Design review of a minibinder against TINF2

The starting design was a 63-residue, four-helix minibinder against TINF2, a component of the telomere-protecting shelterin complex. All structures and outcomes here were computed, and none was confirmed by experiment.

Target: MATPPGAGPAALRFVAAASWQVVRGRCVEHFPRVLEFLRYLRAAAPGLVRYRHHERLCMGLKAKLVVELILQGRPWAQVLNALHHHFPESGPAVRDPKITKQDLRKISEAQETFCQQVKQLAEAPVDLASKLQELEQEYGETFLAAMEKLFFEYLCQLEKALPLLQAQQVLLVQNT

Starting design: MSEEKEKEVLERWFGDNEEEAKKFLKSLSEDEDEKERSRFDKWLEEGKDNPEVQKFFKDFFKK

The predicted pose of the binder on its target:
């Protein structure tokens, strides 16, 4: 009775395009909505993209969210709370048997490096202003364009998969 | 110098290995955005007047 947690193809396409507009428009304040949609897609169609493709996109969105709080000058307690929320110390849960140990290791390394960078900034080093300027450049337009490209490729896979989703309950997705 | 730091961040988050990271970074300089930017706009048009679509969007995206 309830539509599957998934909607029909038209609804999925609409939300995907809205999410695309959020990322393309650099509307960082709405990135949590995009993350919710990606989480939904991963649960509904786990083979849509490879795990590392999904996680890299999500991590990019999460990293930019944390960076935005820092650049806005939010209290460090709030920044560190957001850091822990988006990048918990336990790492990603292994819930999908197709997730490789190598994928988990690479993801953990990226997260640990970023978390250390944020924690060092929170210690208010003497060169904080210089480091914040670097942070803004590191997570600027080039970073956002990379994330946008990952999202575009993600949506191309969704476009290919939607006719099969409509015809079948079991999802059949190219994993490239 | 700041360009080097940008590349390190991109490799941290988006690179599998040195070769894949270089390929990905090179692809970012390609100038295809205008047509690609509008590729999914048709999906918005398809659903903007569909009540079931709008319900899903609002239940999902609306605060």
């Amino acid at each position: 009775m309830a539509t599957p947690p998934g909607a029909g193809p038209a609804a999925l396409r609409f939300v995907a395009a809205a999410s695309w507009q959020v990322v393309r428009g650099r509307c960082v304040e709405h990135f949590p909505r995009v993350l919710e949609f990606l989480r939904y897609l991963r649960a509904a169609a786990p083979g849509l993209v490879r795990y590392r493709h999904h996680e890299r996109l999500c991590m990019g969105l999460k990293a930019k969210l944390v960076v935005e709080l820092i650049l806005q000058g939010r209290p460090w307690a709030q920044v560190l709370n957001a850091l822990h929320h988006h990048f918990p110390e336990s790492g990603p849960a292994v819930r999908d048997p197709k997730i490789t140990k190598q994928d988990l290791r690479k993801i953990s390394e990226a997260q640990e490096t970023f978390c250390q960078q944020v924690k060092q900034l929170a210690e208010a080093p003497v060169d904080l202003a210089s480091k914040l300027q670097e942070l803004e450049q590191e997570y600027g337009e080039t970073f956002l364009a990379a994330m946008e490209k990952l999202f575009f490729e993600y949506l191309c896979q969704l476009e290919k998969a939607l006719p099969l989703l409509q015809a079948q309950q079991v999802l059949l997705v190219q994993n490239t | 110098m700041s360009e080097e730091k940008e590349k390190e961040v991109l490799e941290r988050w988006f690179g599998d290995n040195e070769e894949e990271a270089k390929k990905f970074l090179k692809s970012l300089s390609e100038d295809e955005d205008e047509k690609e930017r509008s590729r999914f706009d048709k999906w918005l048009e398809e659903g903007k007047d569909n009540p079931e679509v709008q319900k899903f969007f609002k239940d999902f995206f609306k605060k």

The binder's first helix set Trp13 and Phe14 against a hydrophobic patch around target Phe143, and the following loop paired Asp16 with target Arg52 and Arg56. The second helix rested near target Ala146, the third lay across Trp20 and Phe152, and the fourth lined up phenylalanines around target Val15. Below, mutated residues belong to the binder and their contact partners to the target. Each mutant was built on, and compared with, the best design so far, called the baseline.

1. The first mutant changed methionine 1 to leucine and glycine 15 to alanine. Met1 had no stable partner, and Gly15 grazed Arg56 and Lys106. Predicted affinity rose sharply, and both mutations entered the baseline. Leu1 remained free, while Ala15 took over a backbone hydrogen bond to Arg56 from binder Phe14. Binder Glu6 and Glu11 gained contacts with Thr142 and Lys106, respectively. Alanine may have steadied the loop, though its effect was not isolated.

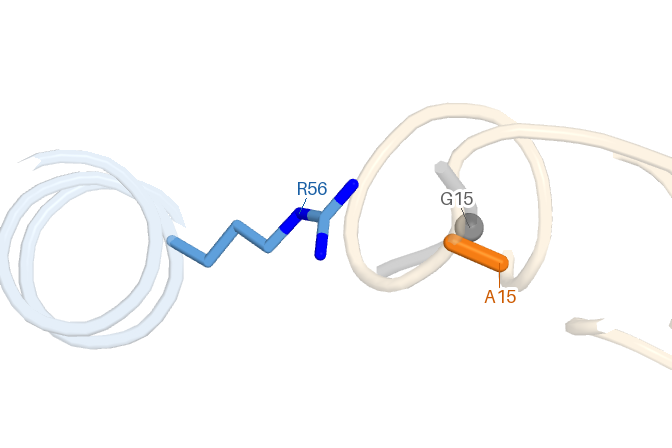
Glycine 15 to alanine beside target Arg56, with the old side chain gray, the new orange and the target blue. Here and below, any dashes link polar atoms that lie close in one sampled model; a bond that most other predictions lack is treated as absent in the text.

2. Next came tryptophan 13 to tyrosine, aspartate 16 to glutamate and glutamate 52 to aspartate. Trp13 filled a pocket including Met59, Phe87 and Phe114, Asp16 bridged Arg52 and Arg56, and Glu52 was free. The mutant ranked far worse. Tyr13 kept a hydrogen bond to Tyr139 but lost Phe87, Ala110 and Phe114, suggesting an underfilled pocket. Glu16 lost the Arg56 salt bridge and approached the like-charged Asp103.

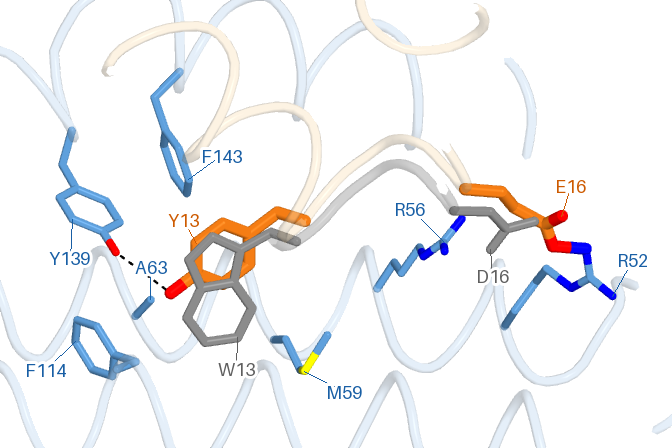
Tryptophan 13 to tyrosine and aspartate 16 to glutamate, with target Arg52, Arg56, Met59 and Phe114.

3. Aspartate 33 to valine was paired with phenylalanine 60 to histidine. Asp33 had no lasting contact, whereas Phe60 lay against Val15, Glu36, Phe37 and Tyr40. This was a much poorer predicted binder, with no reliable placement. Polar histidine may have suited that largely hydrophobic site badly.

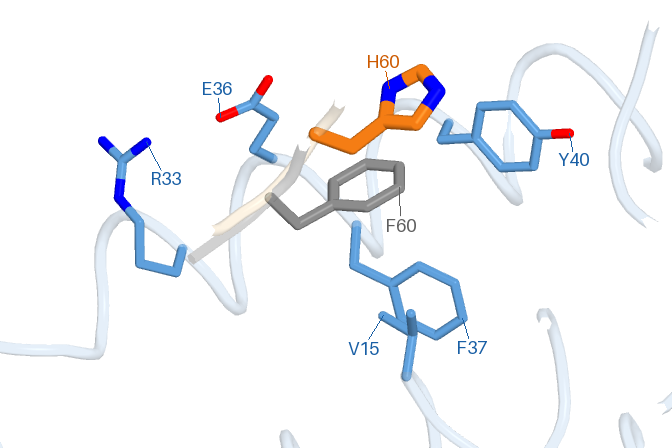
Phenylalanine 60 to histidine, overlaid on the baseline pose near target Val15, Phe37 and Tyr40.

4. This mutant combined phenylalanine 14 to tyrosine with phenylalanine 24 to histidine. Phe14 nestled among Gly60, Phe143, Met147 and Leu150, and Phe24 covered Ala146 and Lys149. It came out behind in the prediction. Tyr14 lost Gly60, Phe143 and Met147, and His24 held no contact. The added hydroxyl probably fitted poorly in the nonpolar pocket.

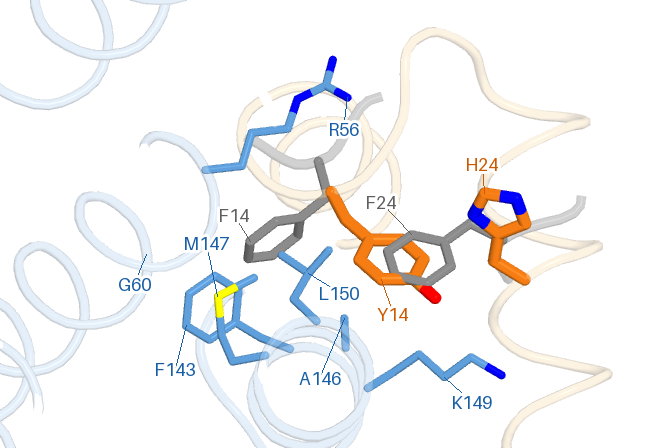
Phenylalanine 14 to tyrosine and phenylalanine 24 to histidine, with target Phe143, Ala146 and Lys149.

5. The mutations were serine 27 to threonine, arginine 39 to lysine and lysine 48 to phenylalanine. Arg39 leaned on Phe152 and paired with Glu159, while Ser27 and Lys48 only skimmed the target. Predicted affinity fell steeply. No dependable pose emerged, leaving the cause unexplained.

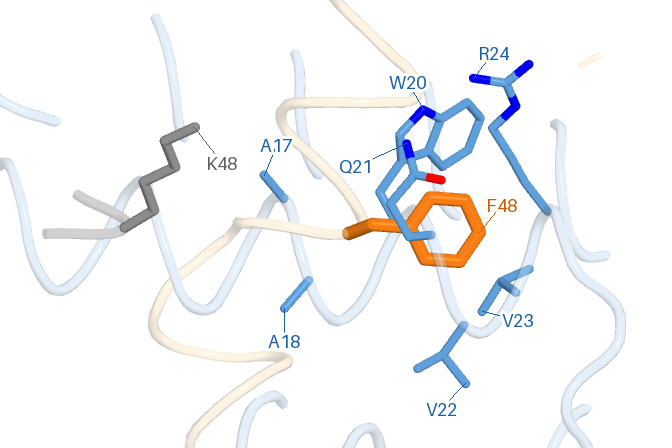
Lysine 48 to phenylalanine, overlaid on the baseline pose near target Ala17, Trp20 and Gln21.

6. Glutamate 6 to threonine joined glutamate 46 to aspartate and phenylalanine 60 to tryptophan. Glu6 hydrogen-bonded to Thr142, Glu46 paired with Arg13, and Phe60 sat by Phe37 and Tyr40. The design ranked far worse. Both polar links disappeared, plausibly because the replacements were shorter. Trp60 kept its partners, but its bulk may explain why neighboring binder Phe56 and Phe57 lost packing.

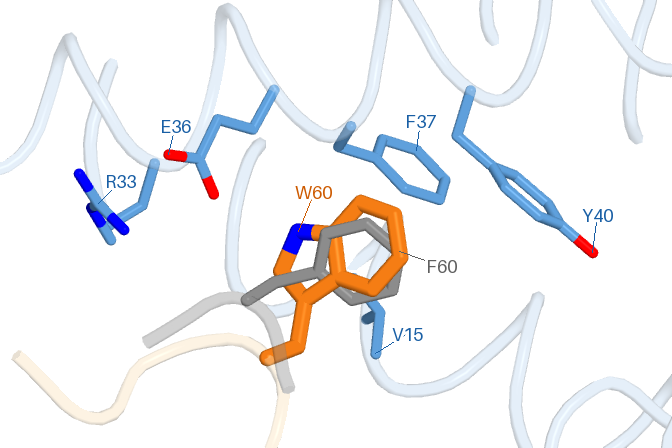
Phenylalanine 60 to tryptophan among target Val15, Glu36, Phe37 and Tyr40.

7. This mutant carried leucine 28 to alanine, arginine 39 to tyrosine and glutamine 54 to leucine. Leu28 touched Ala145, Ala146 and Lys149, Arg39 met Phe152 and Glu159, and Gln54 met target Phe14. Predicted affinity was essentially unchanged, so the baseline stayed. Ala28 touched Thr142 instead, Tyr39 kept both partners with a hydrogen bond replacing the salt bridge, and Leu54 kept its contact. These positions appeared tolerant, although effects could have cancelled.

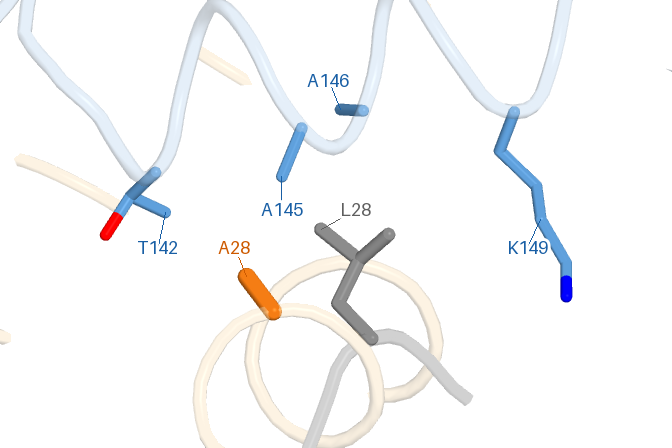
Leucine 28 to alanine near target Thr142, Ala145, Ala146 and Lys149.

8. Valine 9 to phenylalanine, valine 53 to isoleucine and phenylalanine 56 to threonine came together. Val9 touched Glu138 and Phe143, Val53 touched Ala10, Ala11 and target Phe14, and Phe56 stretched from Ala7 to Tyr40. The result was a poorer predicted binder. Phe9 and Ile53 retained the old partners, but Thr56 hardly reached the target, making the lost ring a likely cause. Binder Trp13 also lost Phe87 and Ala110.

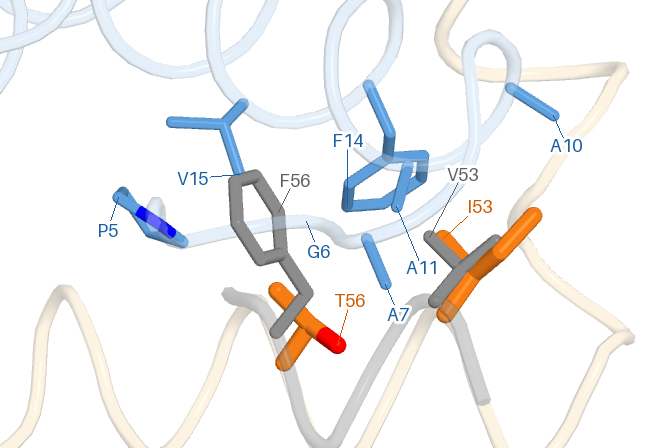
Phenylalanine 56 to threonine and valine 53 to isoleucine, with target Ala7, Ala11, Phe14 and Val15.

9. The next pair was phenylalanine 40 to lysine and phenylalanine 56 to methionine. Phe40 lay among Trp20, Phe152 and Leu155, and Phe56 covered Ala11, Leu12 and Val15. The mutant fell far behind in the prediction and could not be placed reliably. Burying lysine's charge in a hydrophobic site was probably costly.

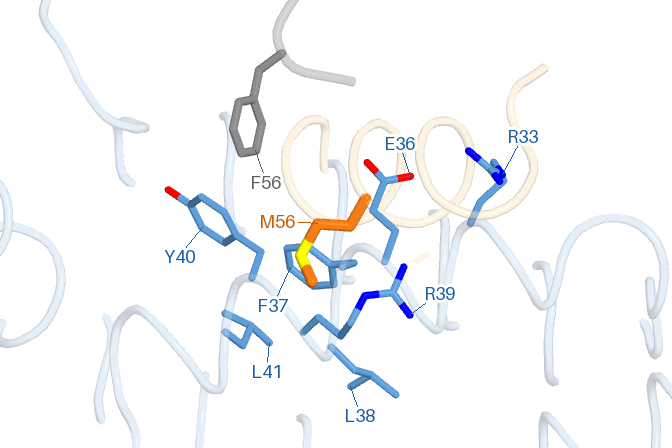
Phenylalanine 56 to methionine, overlaid on the baseline pose near target Phe37 and Tyr40.

10. This mutant made leucine 10 to isoleucine, phenylalanine 14 to proline and phenylalanine 56 to tyrosine. Leu10 rested on Thr142, Phe14 occupied the Met147 pocket, and Phe56 reached Leu12 and Tyr40. It ranked far worse. Ile10 disengaged, Pro14 lay outside the pocket by Arg52, Arg56 and Lys106, and Tyr56 lost Leu12 and Tyr40. Proline, lacking a backbone NH, may also have distorted the helix end.

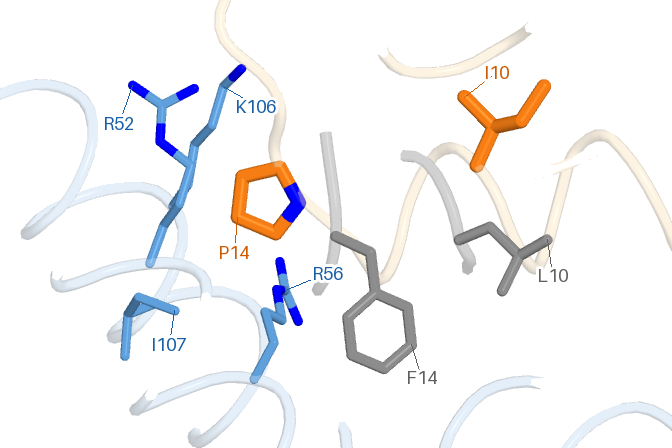
Phenylalanine 14 to proline and leucine 10 to isoleucine near target Arg52, Arg56 and Lys106, with the baseline overlaid on the mutant's pose.

11. Phenylalanine 40 to tyrosine accompanied leucine 44 to alanine. Phe40 sat between Trp20 and Phe152, and Leu44 covered Ala17, Ala18, Gln21 and target Phe14. Predicted affinity dropped heavily, and the pose was uncertain. A buried hydroxyl, a cavity left by alanine, or both could have been responsible.

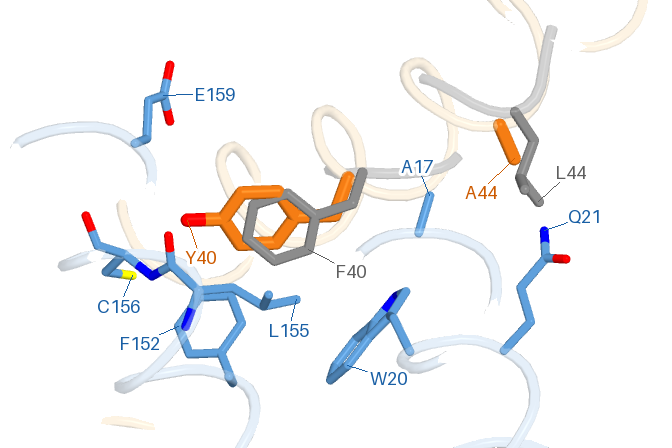
Phenylalanine 40 to tyrosine and leucine 44 to alanine, with target Ala17, Trp20 and Phe152.

12. Here the mutations were glutamate 6 to tyrosine, leucine 10 to glutamate and aspartate 41 to glycine. Glu6 and Leu10 met Thr142, while Asp41 bonded to Gln21 and Arg24. The design was a far poorer predicted binder. All those contacts vanished, and binder Trp13 and Phe14 lost some packing. Charge beside the hydrophobic patch and glycine within a helix were both plausible liabilities.

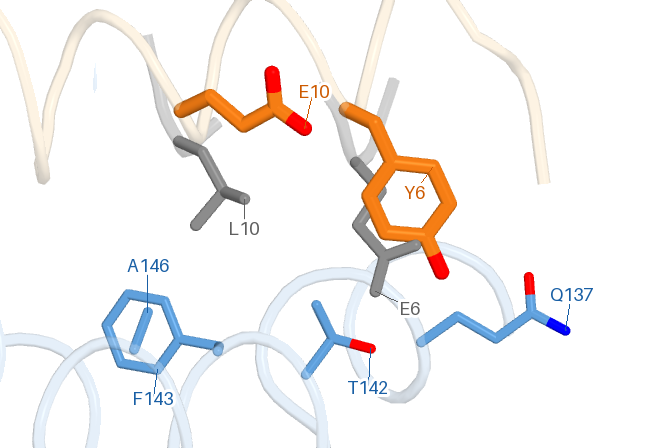
Glutamate 6 to tyrosine and leucine 10 to glutamate near target Gln137, Thr142 and Phe143.

13. Glutamate 6 to aspartate came with glutamate 20 to serine and arginine 37 to histidine. Glu6 bonded to Thr142, Glu20 brushed Arg56, and Arg37 had backbone hydrogen bonds with Trp20 and Arg24 and a salt bridge to Glu148. The mutant ranked far worse. Asp6 kept Thr142, Ser20 was free, and His37 retained only the Arg24 bond. These modest losses did not clearly explain so large a drop.

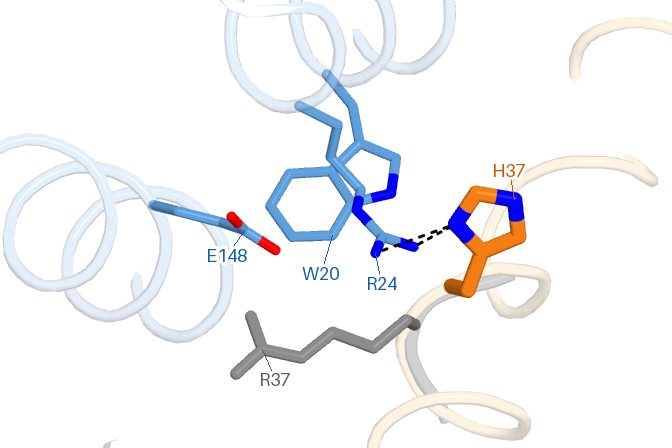
Arginine 37 to histidine beside target Trp20, Arg24 and Glu148.

14. This design combined phenylalanine 14 to lysine, glutamate 20 to asparagine and phenylalanine 56 to methionine. Phe14 sat in the Met147 pocket, Glu20 grazed Arg56, and Phe56 spanned Ala7 to Tyr40. It came out far behind in the prediction. The binder shifted, with Lys14 moving to Glu138, Asn20 hardly engaged and Met56 keeping only Ala7 and Ala11. The nonpolar pocket presumably could not accommodate a charge.

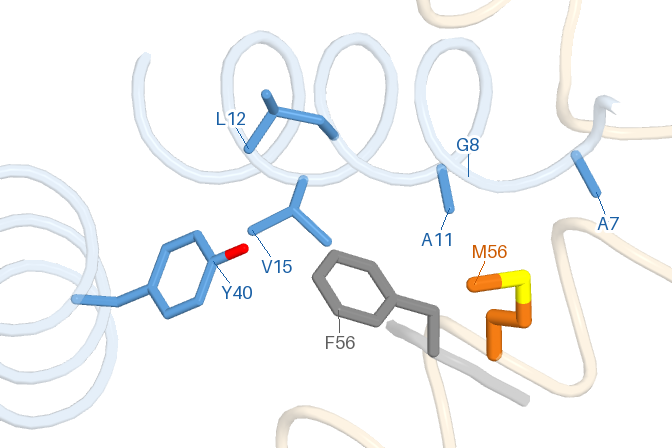
Phenylalanine 56 to methionine with target Ala7, Ala11, Leu12, Val15 and Tyr40.

15. The mutations were phenylalanine 24 to isoleucine, arginine 37 to serine and lysine 62 to glycine. Phe24 covered Ala146 and Lys149, Arg37 engaged Trp20, Arg24 and Glu148, and Lys62 was free. This was a better predicted binder, and all three passed into the baseline. Ile24 just grazed Ala146, Ser37 rested against Arg24, and Gly62 touched nothing, so added contacts did not explain the gain. Removing a positive charge near target Arg24 may have helped, but the histidine mutant had also removed it and ranked far worse.

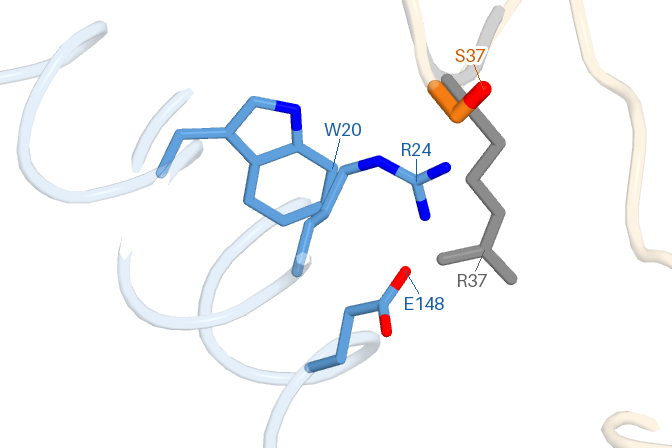
Arginine 37 to serine beside target Trp20, Arg24 and Glu148.

16. Aspartate 41 to asparagine was combined with phenylalanine 60 to histidine. Asp41 hydrogen-bonded to Gln21, and Phe60 packed against Val15, Glu36, Phe37 and Tyr40. Predicted affinity fell sharply. The binder moved, and both new residues made only glancing contact. Even distant binder Trp13 lost Phe87, suggesting that the disturbance spread across the interface.

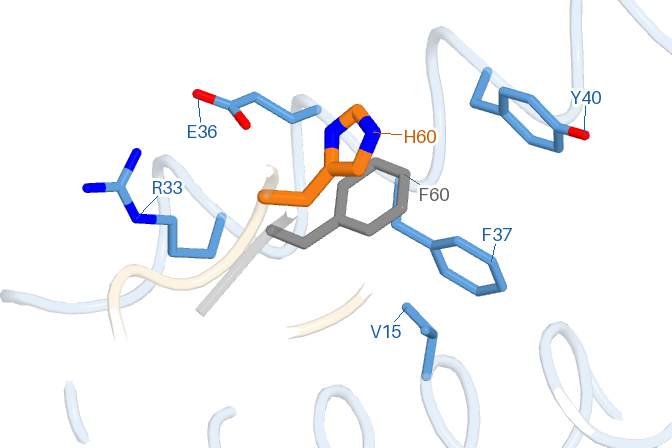
Phenylalanine 60 to histidine with target Val15, Arg33, Glu36, Phe37 and Tyr40.

17. Leucine 28 to arginine went with phenylalanine 61 to valine. Leu28 touched Ala145 and Ala146, and Phe61 covered Val15, Ala18, Ser19, Val22 and Arg33. The mutant ranked worse. Arg28 hydrogen-bonded to Thr142, but Val61 merely skimmed Arg33, and binder Phe56 and Phe57 lost packing. Valine was probably too small for this surface.

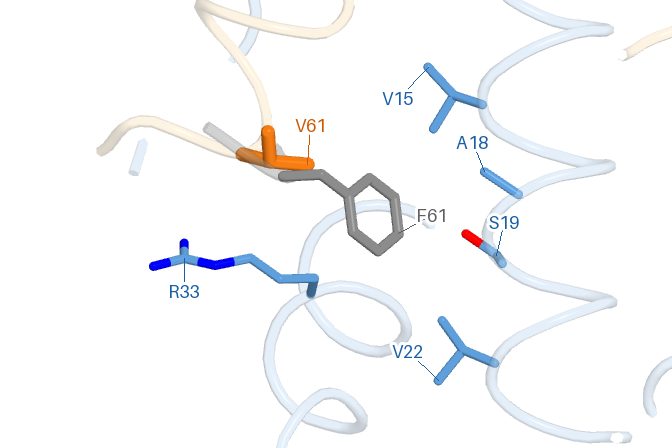
Phenylalanine 61 to valine near target Val15, Ala18, Val22 and Arg33.

18. This mutant paired leucine 28 to isoleucine with phenylalanine 60 to histidine. Leu28 lay on Ala145 and Ala146, and Phe60 occupied the site by Phe37 and Tyr40. It came out behind in the prediction. Ile28 preserved its contacts, whereas His60 only brushed Glu36, pointing to histidine as the likelier cause. Binder Phe61 gained Glu36 and Phe37, perhaps partly compensating.

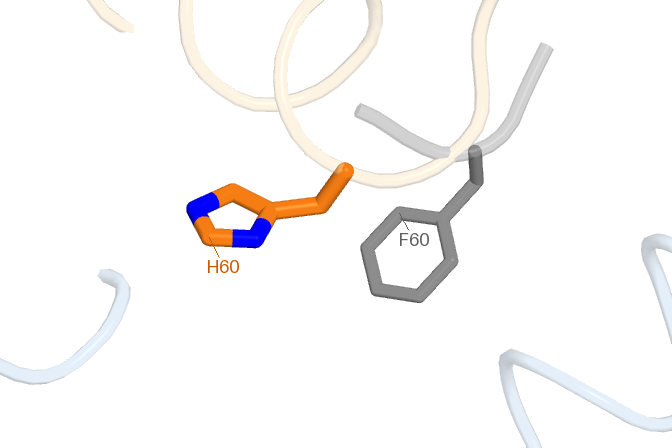
Phenylalanine 60 to histidine, with the baseline overlaid on the mutant's pose and no target residue near enough to draw.

19. Valine 53 to leucine joined phenylalanine 56 to isoleucine. Val53 touched Ala10, Ala11 and target Phe14, and Phe56 reached Ala7, Ala11, Leu12, Val15 and Tyr40. The design was a poorer predicted binder. Leu53 kept its partners, but Ile56 scarcely met Ala11 and Val15. Hydrophobicity without the ring's reach appeared insufficient.

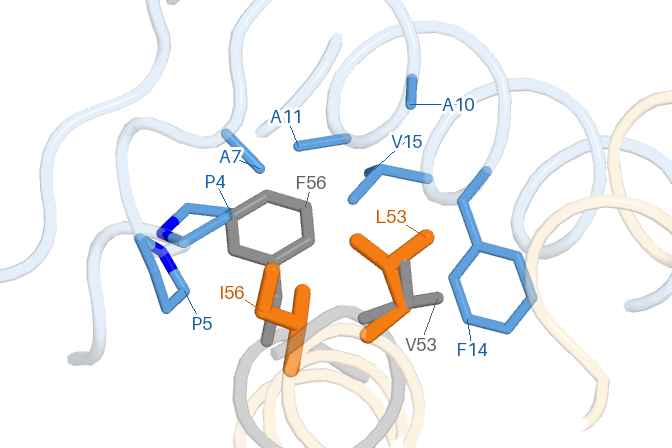
Phenylalanine 56 to isoleucine and valine 53 to leucine near target Ala11, Phe14 and Val15, with the baseline overlaid on the mutant's pose.

Mutant 15 was the best design overall, carrying Leu1, Ala15, Ile24, Ser37 and Gly62. It ranked far better than the start, and its interface was predicted with confidence.

Final design: LSEEKEKEVLERWFADNEEEAKKILKSLSEDEDEKESSRFDKWLEEGKDNPEVQKFFKDFFGK

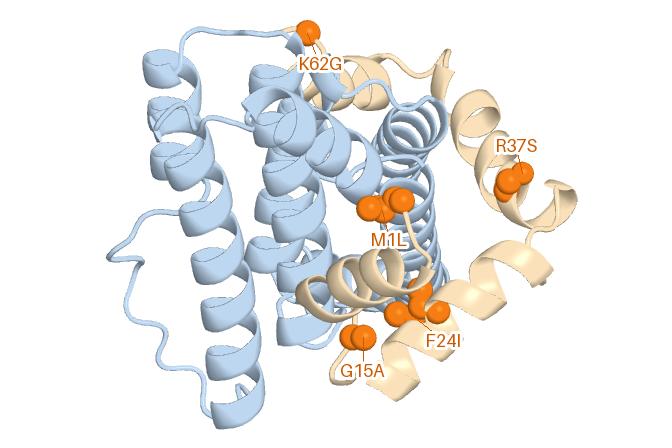
The final complex, with the target pale blue, the binder pale orange and side chains differing from the start as orange spheres.

Because mutations always came in groups, the preferences at single positions remained inferences. The predictions favored large hydrophobic side chains at three sites: binder Trp13 and Phe14 in the pockets around target Phe143, binder Phe40 and Leu44 along the face bearing target Ala17, Trp20 and Phe152, and binder Phe56, Phe60 and Phe61 around target Val15. At the edges, they favored keeping binder Asp16, Asp41 and Glu46 opposite target Arg52 and Arg56, Gln21, and Arg13, respectively. Binder alanine 15 and serine 37 accompanied the gains, while positions 28, 39 and 54 tolerated some change. What the predictions disfavored most consistently was replacing the anchoring rings, whether with smaller side chains, charged ones, or seemingly conservative tyrosine and histidine.